How does a protein grip a surface that is mostly nonpolar but rimmed with polar groups? Our target, a STAS domain-containing protein, presents a largely helical patch including L52, A55, V56 and V58, with F17 and L88 on nearby loops and hydroxyls at S50 and T51. A binder has to cover the hydrocarbon while giving any polar group it buries a substitute for water.

The target sequence is: MVQYLNQQLVVSGKIDFENAEQQYQAGLAIIKKQQSFPLVVDLTELEHGSTLALAVLVQWLRETPKNTGLHFKNVPEKMLKIIQACHLQDDLQMI

The starting binder, a nanobody, is: EVQLVESGGGVVQPGGSLRLSCVASRINFGSEITAWYRQTPGNQRDWLATILFFGITLYADSVKGRFTVSRDNAKNTVYLQMNSLRPEDTALYYCRDIEYDYWGQGTLVTVSS

Predicted structure:
């Protein structure tokens, strides 16, 4: 589930093949409403830091200003390892 | 068990092109992250490119604009198209499945006149 709470984009539950497009569009709608960046993306409640979930995050990132668009908070440990292996650590601003 | 096999390497003149292939057995590339690396003797493997879900592609600065990674799910194959090749591109090229950390055996590319 993707929500706008406390001026942050909050991601909860899991992203899978059945819901990925819906979750992407929901987050994109929130991003497109932003008048200033960066927007914090809170991943605390994201279940299963999957490669599919990572692809959704990267698609959102590509819709925002480079380096100042999205900042990612509480990236799951498993997803962090995938980010490092994909050499995305310079593209994804993690706080 | 996953097996990755690279092919398409060979000898080419500077300025030439090659297309490398990475074929996987026992997995579906459409659900996996695949990356290309290269290695010269005495050096670490250098990352070149990655292809994610939804056809998202990423490139190292050294190859951006010259190399293109793509995927054909019907053939369970990931490609690396290499254009405008230079002598410094001479290396052993590997594909890697990121999630399971499997590597192929490599395919040799030699760029010389």
């Amino acid at each position: 589930m993707v929500q706008y709470l406390n001026q942050q984009l909050v991601v909860s539950g899991k992203i899978d093949f059945e819901n990925a497009e819906q979750q992407y569009q929901a987050g994109l709608a929130i991003i497109k409403k932003q008048q200033s960046f960066p927007l914090v993306v809170d991943l605390t409640e994201l279940e299963h830091g999957s490669t599919l979930a990572l692809a959704v995050l990267v698609q959102w990132l590509r819709e925002t200003p480079k380096n100042t668009g999205l900042h990612f908070k509480n990236v799951p440990e498993k997803m962090l390892k995938i980010i490092q292996a994909c050499h995305l650590q310079d593209d994804l601003q993690m706080i | 068990e996953v097996q990755l096999v690279e092919s398409g390497g060979g000898v080419v003149q500077p300025g030439g092109s090659l297309r490398l292939s990475c074929v996987a057995s026992r997995i579906n590339f459409g659900s996996e992250i695949t990356a290309w690396y290269r290695q010269t003797p005495g050096n670490q493997r250098d990352w070149l490119a990655t292809i994610l879900f939804f056809g998202i592609t990423l490139y190292a600065d050294s190859v951006k604009g010259r190399f293109t990674v793509s995927r054909d799910n019907a053939k369970n194959t990931v490609y690396l198209q290499m254009n405008s090749l230079r002598p410094e591109d001479t290396a052993l090229y590997y594909c890697r499945d990121i999630e399971y950390d499997y590597w192929g055996q490599g395919t040799l590319v030699t760029v010389s006149s």

Numbering runs sequentially along each chain and follows no antibody scheme. Every structure and every verdict on binding here is computed, and none is measured. Each candidate is compared with the template, the best design so far, and edits always refer to the binder.

Q: Are T50I and F54I, together, something I'd regret ordering?

A: Probably; predicted binding gets worse. In the template's CDR2, T50 rests against target C86, and F54 covers target L52, A55, V56 and Q59. Isoleucine keeps position 54 nonpolar but lacks the broad ring face. The candidate has no reliable pose, so we cannot tell which edit matters.

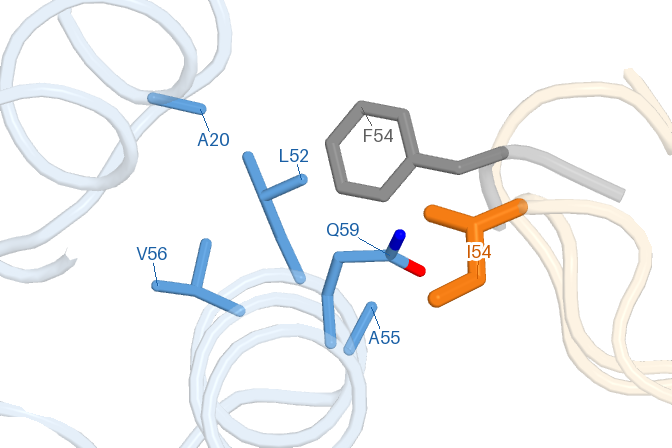
F54I near target L52, A55, V56 and Q59, with the old side chain gray, the new one orange and target residues blue. In every panel, a dashed line is a polar contact in that particular model; the description keeps to bonds found in a majority of the models.

Q: Do T50M and F54T reduce the binder's affinity?

A: Yes, predicted affinity falls sharply. Methionine lengthens the side chain facing target C86, while threonine puts a small polar group where the ring covered a helix. Either could hurt, and again no dependable pose emerges.

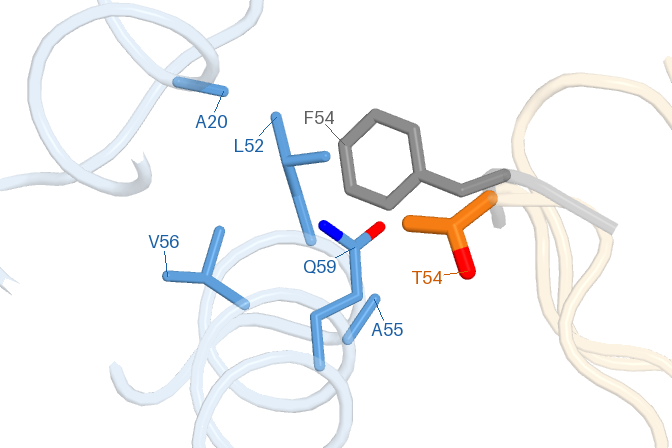
F54T, laid onto the earlier design's pose, near target L52, A55, V56 and Q59.

Q: Can you help me understand how I33A affects recognition of the target?

A: Predicted recognition improves greatly. In CDR1, I33 touches target T51 and C86, whereas alanine keeps only T51. Elsewhere, binder F54 trades target L52 for Y24 and binder F53 leaves target T51, while binder I98 and E99 gain target T51 and S50, respectively. Isoleucine may have been a wedge whose removal lets the loops settle. I33A enters the template.

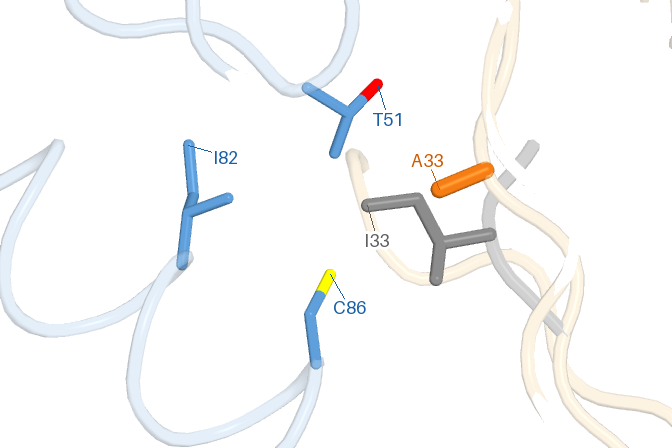
I33A beside target T51, I82 and C86.

Q: Is the interaction likely to be reinforced by I56V?

A: No, it is predicted to weaken. I56 in CDR2 reaches target A55, V58 and Q59; valine, a carbon shorter, loses A55. Binder F54 gains target E21 and the backbone of binder T57 hydrogen-bonds to target R62, but these apparently do not repay the lost nonpolar contact. We keep I56.

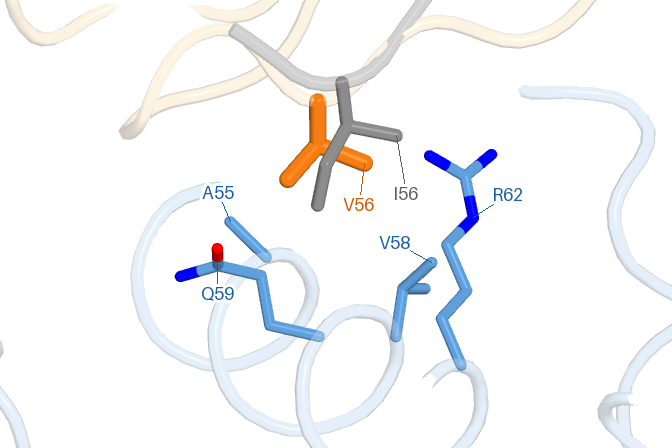
I56V beside target A55, V58, Q59 and R62.

Q: Would I regret ordering A33L with E99Q?

A: Probably; predicted binding gets much worse, and the pose becomes uncertain. In the template, A33 touches target T51, and E99 in CDR3 hydrogen-bonds to that residue's side chain and backbone. Glutamine can still make such bonds, whereas leucine restores bulk where trimming helped. That makes A33L the likelier cause, though the edits arrive together.

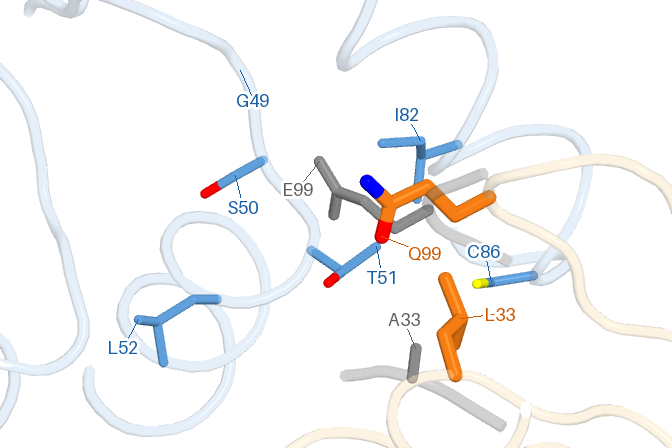
E99Q and A33L around target S50, T51, I82 and C86.

Q: Do E32S and L58T lower affinity?

A: No, they are predicted to raise it. Position 32 in CDR1 only grazes target T51 before and after, and position 58 in CDR2 stays against target L88. Binder L52 even loses target A55. The contacts do not explain the gain, and neither edit can claim it alone. Both join the template.

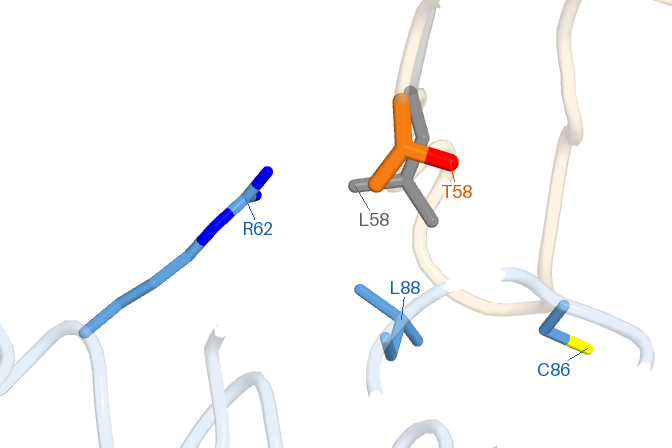
L58T beside target R62, C86 and L88.

Q: What do A33V and F54V do to recognition?

A: In the prediction it suffers badly. V33 still touches target T51, but where F54 spanned target Y24, A55, V56 and Q59, valine reaches only Q59. Binder I56 also loses target A55, although binder L52 gains target V58. Uncovering the helix and crowding position 33 are both plausible costs.

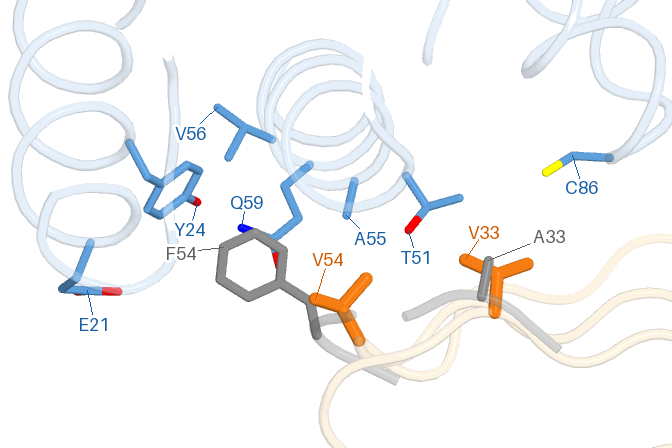
F54V and A33V among target Y24, T51, A55, V56 and Q59.

Q: Is F53Y likely to strengthen the interaction?

A: No, the prediction leaves it about as is. F53 in CDR2 lies against target F17, A20 and L52. Tyrosine keeps L52 and hydrogen-bonds to target E21, but gives up F17 and A20. A polar bond seems to offset lost packing, and the template stays unchanged.

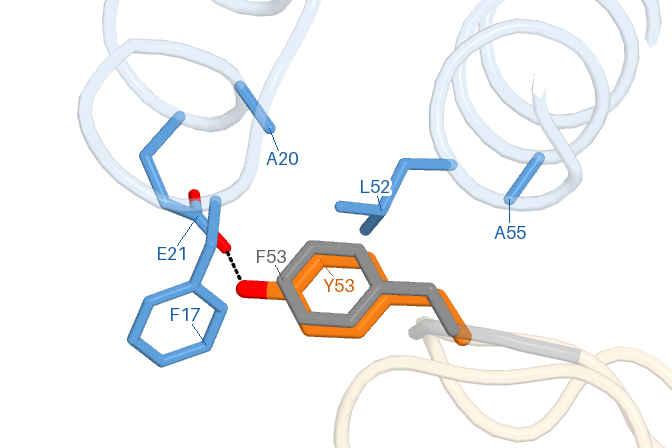
F53Y beside target F17, A20, E21 and L52.

Q: Is the pair A33Q and F54Q an order I'd regret?

A: Probably; expected binding drops steeply. One glutamine replaces the small methyl beside target T51, and the other replaces the ring over target Y24, A55 and V56. Amides are costly to bury without partners, which may matter here, but there is no trustworthy pose to inspect.

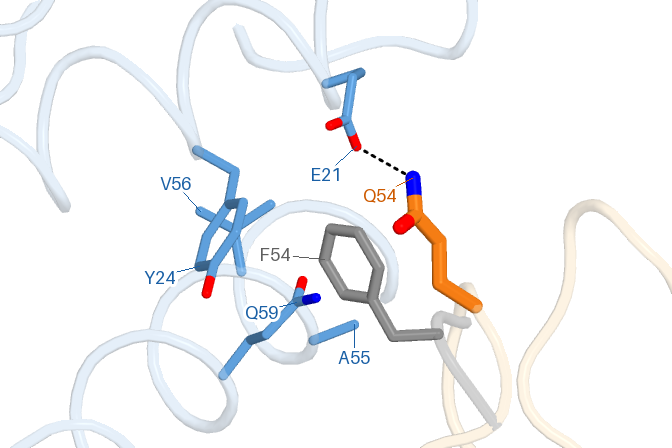
F54Q near target Y24, A55, V56 and Q59.

Q: Does T58I reduce affinity for the target?

A: No, predicted affinity is about the same. Isoleucine meets target L88 just as threonine does. Binder L52 regains target A55, and the backbone of binder T57 bonds to target R62, without a net benefit. Extra hydrocarbon at 58 seems to buy little, so T58 stays.

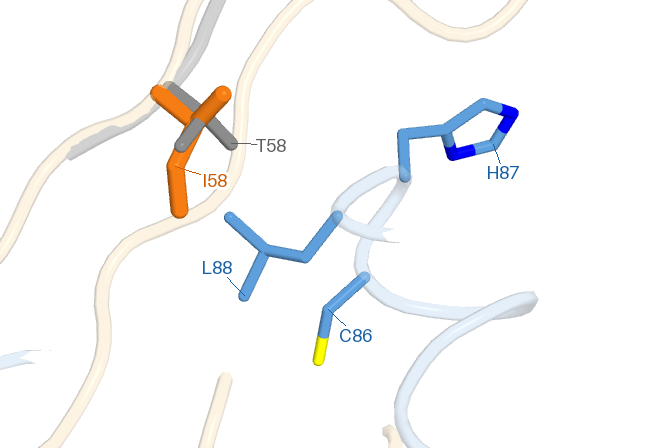
T58I beside target C86, H87 and L88.

Q: How should I understand the effect of F54N and E99Q on recognition?

A: Modelled recognition suffers. N54 hydrogen-bonds to target Q59 and the backbone of target A55, but abandons the ring's contacts with Y24 and V56. Q99 retains the bonds to target T51, though it loses S50. Binder L52 gains contacts while binder F53 and I56 lose some. The likeliest reading is that polar bonds cannot replace the ring's coverage.

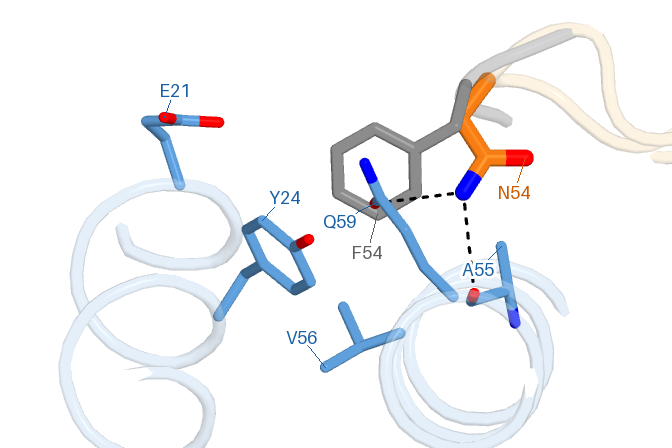
F54N beside target Y24, A55, V56 and Q59.

Q: Are F29L, G30A and F53Y together likely to reinforce the interaction?

A: Yes, the prediction has it reinforced. Position 29 makes no lasting contact either way, and position 30 loses a faint touch on target F17. Y53 keeps target F17 and L52 but not A20. Meanwhile binder L52 gains target L54, A55 and L88. Since F53Y alone was neutral, the CDR1 edits may help indirectly, perhaps by shaping the loop, or the combination may be needed. All three are carried forward.

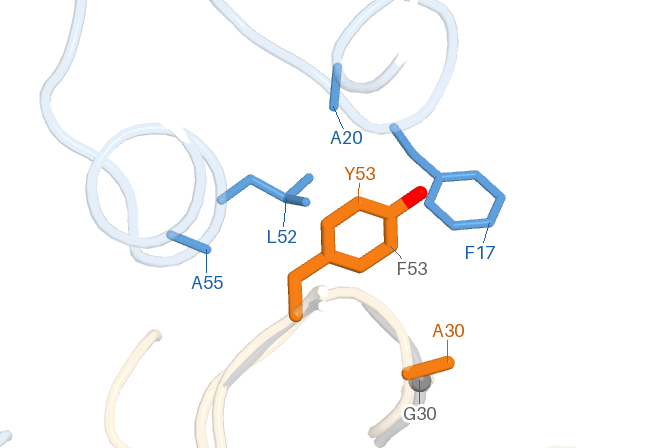
F53Y and G30A near target F17, A20, L52 and A55.

Q: Is T58E something I'd regret ordering?

A: Not really; predicted binding is essentially unchanged. Glutamate still touches target L88 but brings its negative charge near target D91, while binder T50 gains a hydrogen bond to the backbone of target C86. These effects may cancel, or position 58 may simply be tolerant. The template keeps threonine.

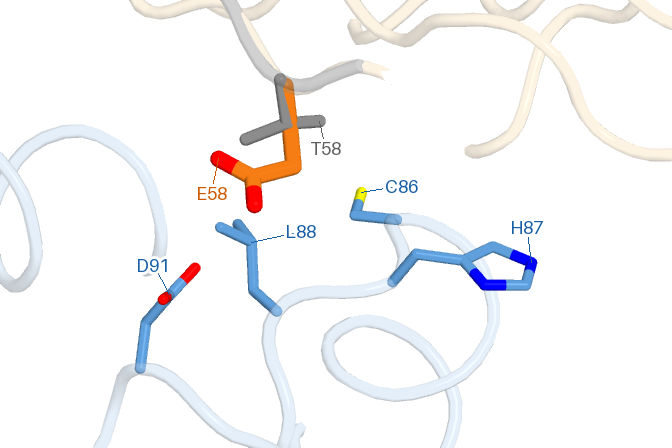
T58E beside target H87, L88 and D91.

Q: Does E99Q by itself reduce affinity?

A: No, computed affinity stays about level. Like glutamate, glutamine sits against target S50 and T51 and hydrogen-bonds to the side chain and backbone of T51. The charge thus looks dispensable, which points to A33L and F54N as the trouble in the earlier pairs. E99 remains.

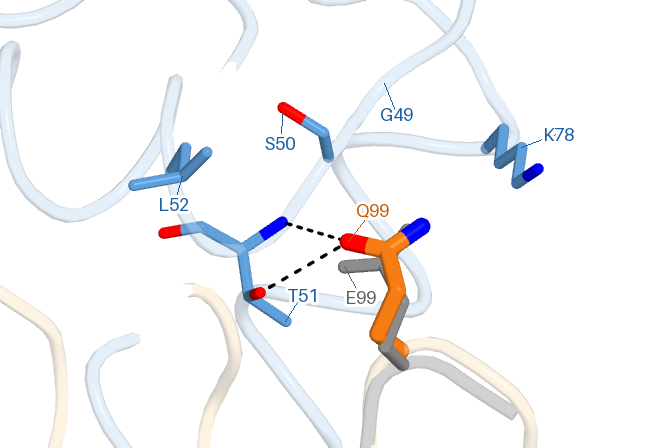
E99Q beside target G49, S50, T51 and K78.

Q: Could you explain what Y53F, F54S and I98L do to recognition?

A: Predicted recognition suffers greatly. F53 keeps tyrosine's partners and adds target A55, but S54 holds only target Q59. In CDR3, I98 sits firmly against target T51, A85 and C86, which leucine merely brushes. Binder L52 and I56 lose contacts too, and a new salt bridge from binder E99 to target K78 does not compensate. The loosening at 54 and 98 probably matters most.

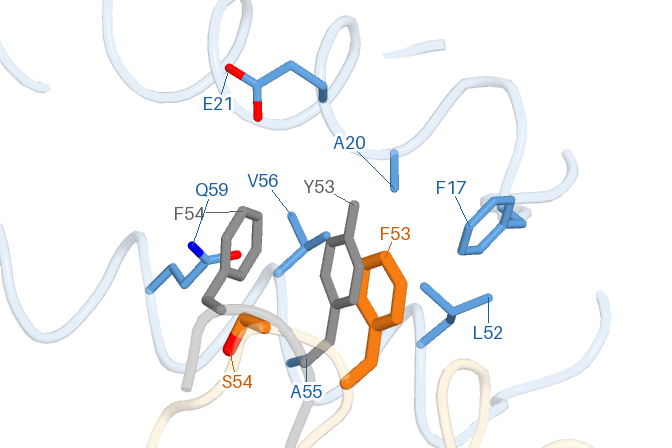
Y53F and F54S among target F17, L52, A55, V56 and Q59.

Q: Will S31Q, S32T and E99I likely reinforce the interaction?

A: No, they are predicted to undermine it severely. Q31 touches target F17 as serine did, and T32 loses only a slight contact with target T51. I99 still meets T51 but cannot hydrogen-bond to it. Amid other shifts, binder F54 leaves target Y24 and binder I98 leaves T51. I suspect the unpartnered polar groups of T51, though the CDR1 edits may contribute.

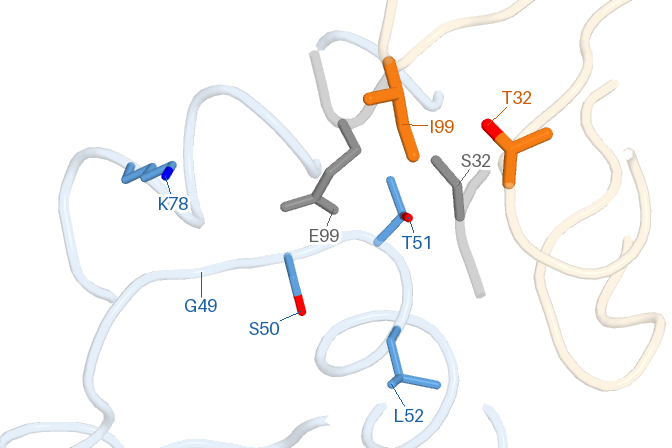
E99I and S32T near target G49, S50 and T51.

Q: Would I be sorry to order A33L, Y53V and E99S?

A: Probably; predicted binding is far worse. Leucine adds bulk beside target T51, valine removes the ring from target F17 and L52, and serine may be too short to bond with T51 as glutamate does. Without a credible pose, these remain untested explanations.

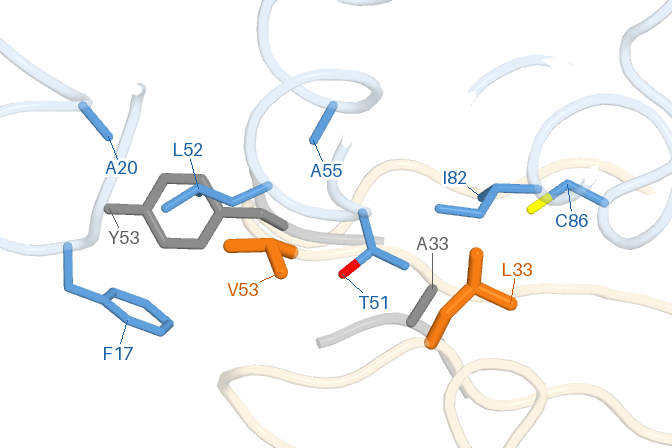
Y53V and A33L among target F17, T51, L52 and C86.

Q: Do A33F and I56H cost the binder affinity?

A: Yes, heavily, according to the prediction. F33 extends beyond target T51 to L54, A55, I82 and C86, but binder L52 loses target L54, A55 and L88, as though the ring displaces it. H56 hydrogen-bonds to target R62 while giving up isoleucine's hold on A55 and V58. Either edit could be responsible; a side chain that touches more need not improve the whole interface.

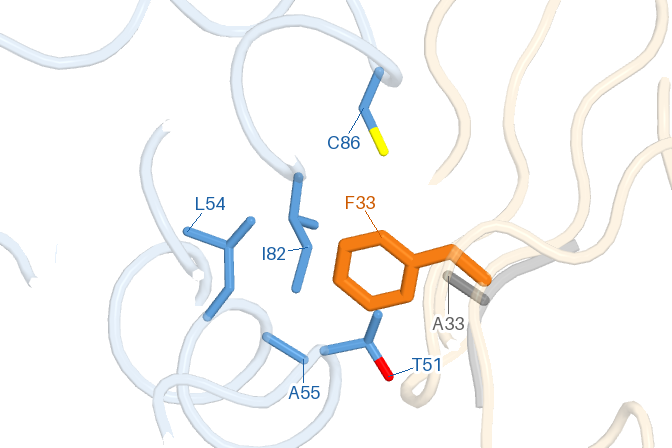
A33F among target T51, L54, A55, I82 and C86.

Q: What is the effect of L52V on recognition?

A: Modelled recognition suffers markedly. Binder L52 in CDR2 bridges target L54, A55 and L88, whereas valine reaches only A55. Binder Y53 picks up target A55, but binder I98 loses target T51. With just one edit, the loss belongs to this position, and leucine's reach is the probable reason. We keep leucine.

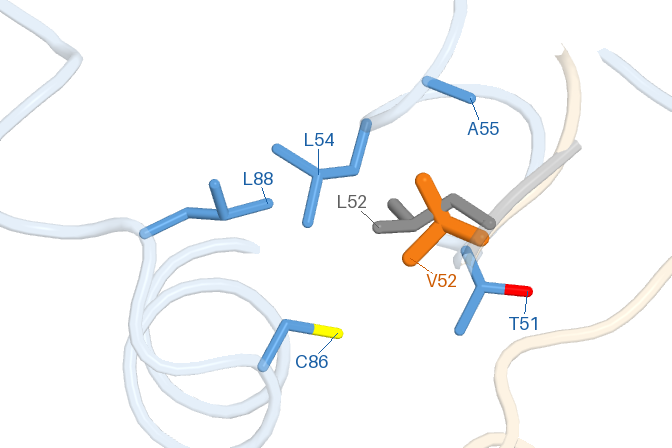
L52V among target L54, A55, C86 and L88.

The best design overall carries F29L, G30A, E32S, I33A, F53Y and L58T. It has a confidently modelled interface and is predicted to bind far better than the start.

Its sequence is: EVQLVESGGGVVQPGGSLRLSCVASRINLASSATAWYRQTPGNQRDWLATILYFGITTYADSVKGRFTVSRDNAKNTVYLQMNSLRPEDTALYYCRDIEYDYWGQGTLVTVSS

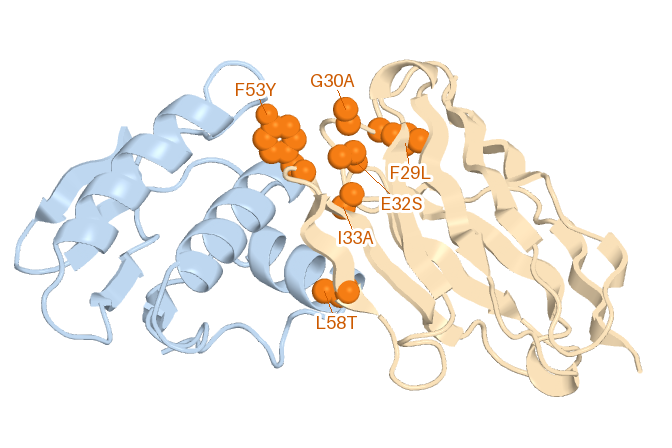
The final complex, with the target pale blue, the binder pale orange and side chains that differ from the start as orange spheres.

So what does this target want? The predictions favor a nonpolar CDR2 with enough reach: leucine at binder 52 for target L54, A55 and L88, isoleucine at 56 for target A55 and V58, and either phenylalanine or tyrosine at 53 for target F17 and L52. They also favor phenylalanine at 54, across target Y24, A55, V56 and Q59. Every candidate replacing it fares worse, although each carries other edits too.

Around target T51, they favor a small alanine at binder 33 and a hydrogen-bonding glutamate or glutamine at 99. Binder I98 against target A85 and C86, T50 against C86, and framework W47 against H87 complete the modelled interface, though none is tested alone. Position 58 tolerates varied chemistry.

The predictions argue against bulk at 33, shorter side chains at 52 and 56, and, less certainly, removing the polar group at 99 or trading nonpolar coverage of the helix for a hydrogen bond.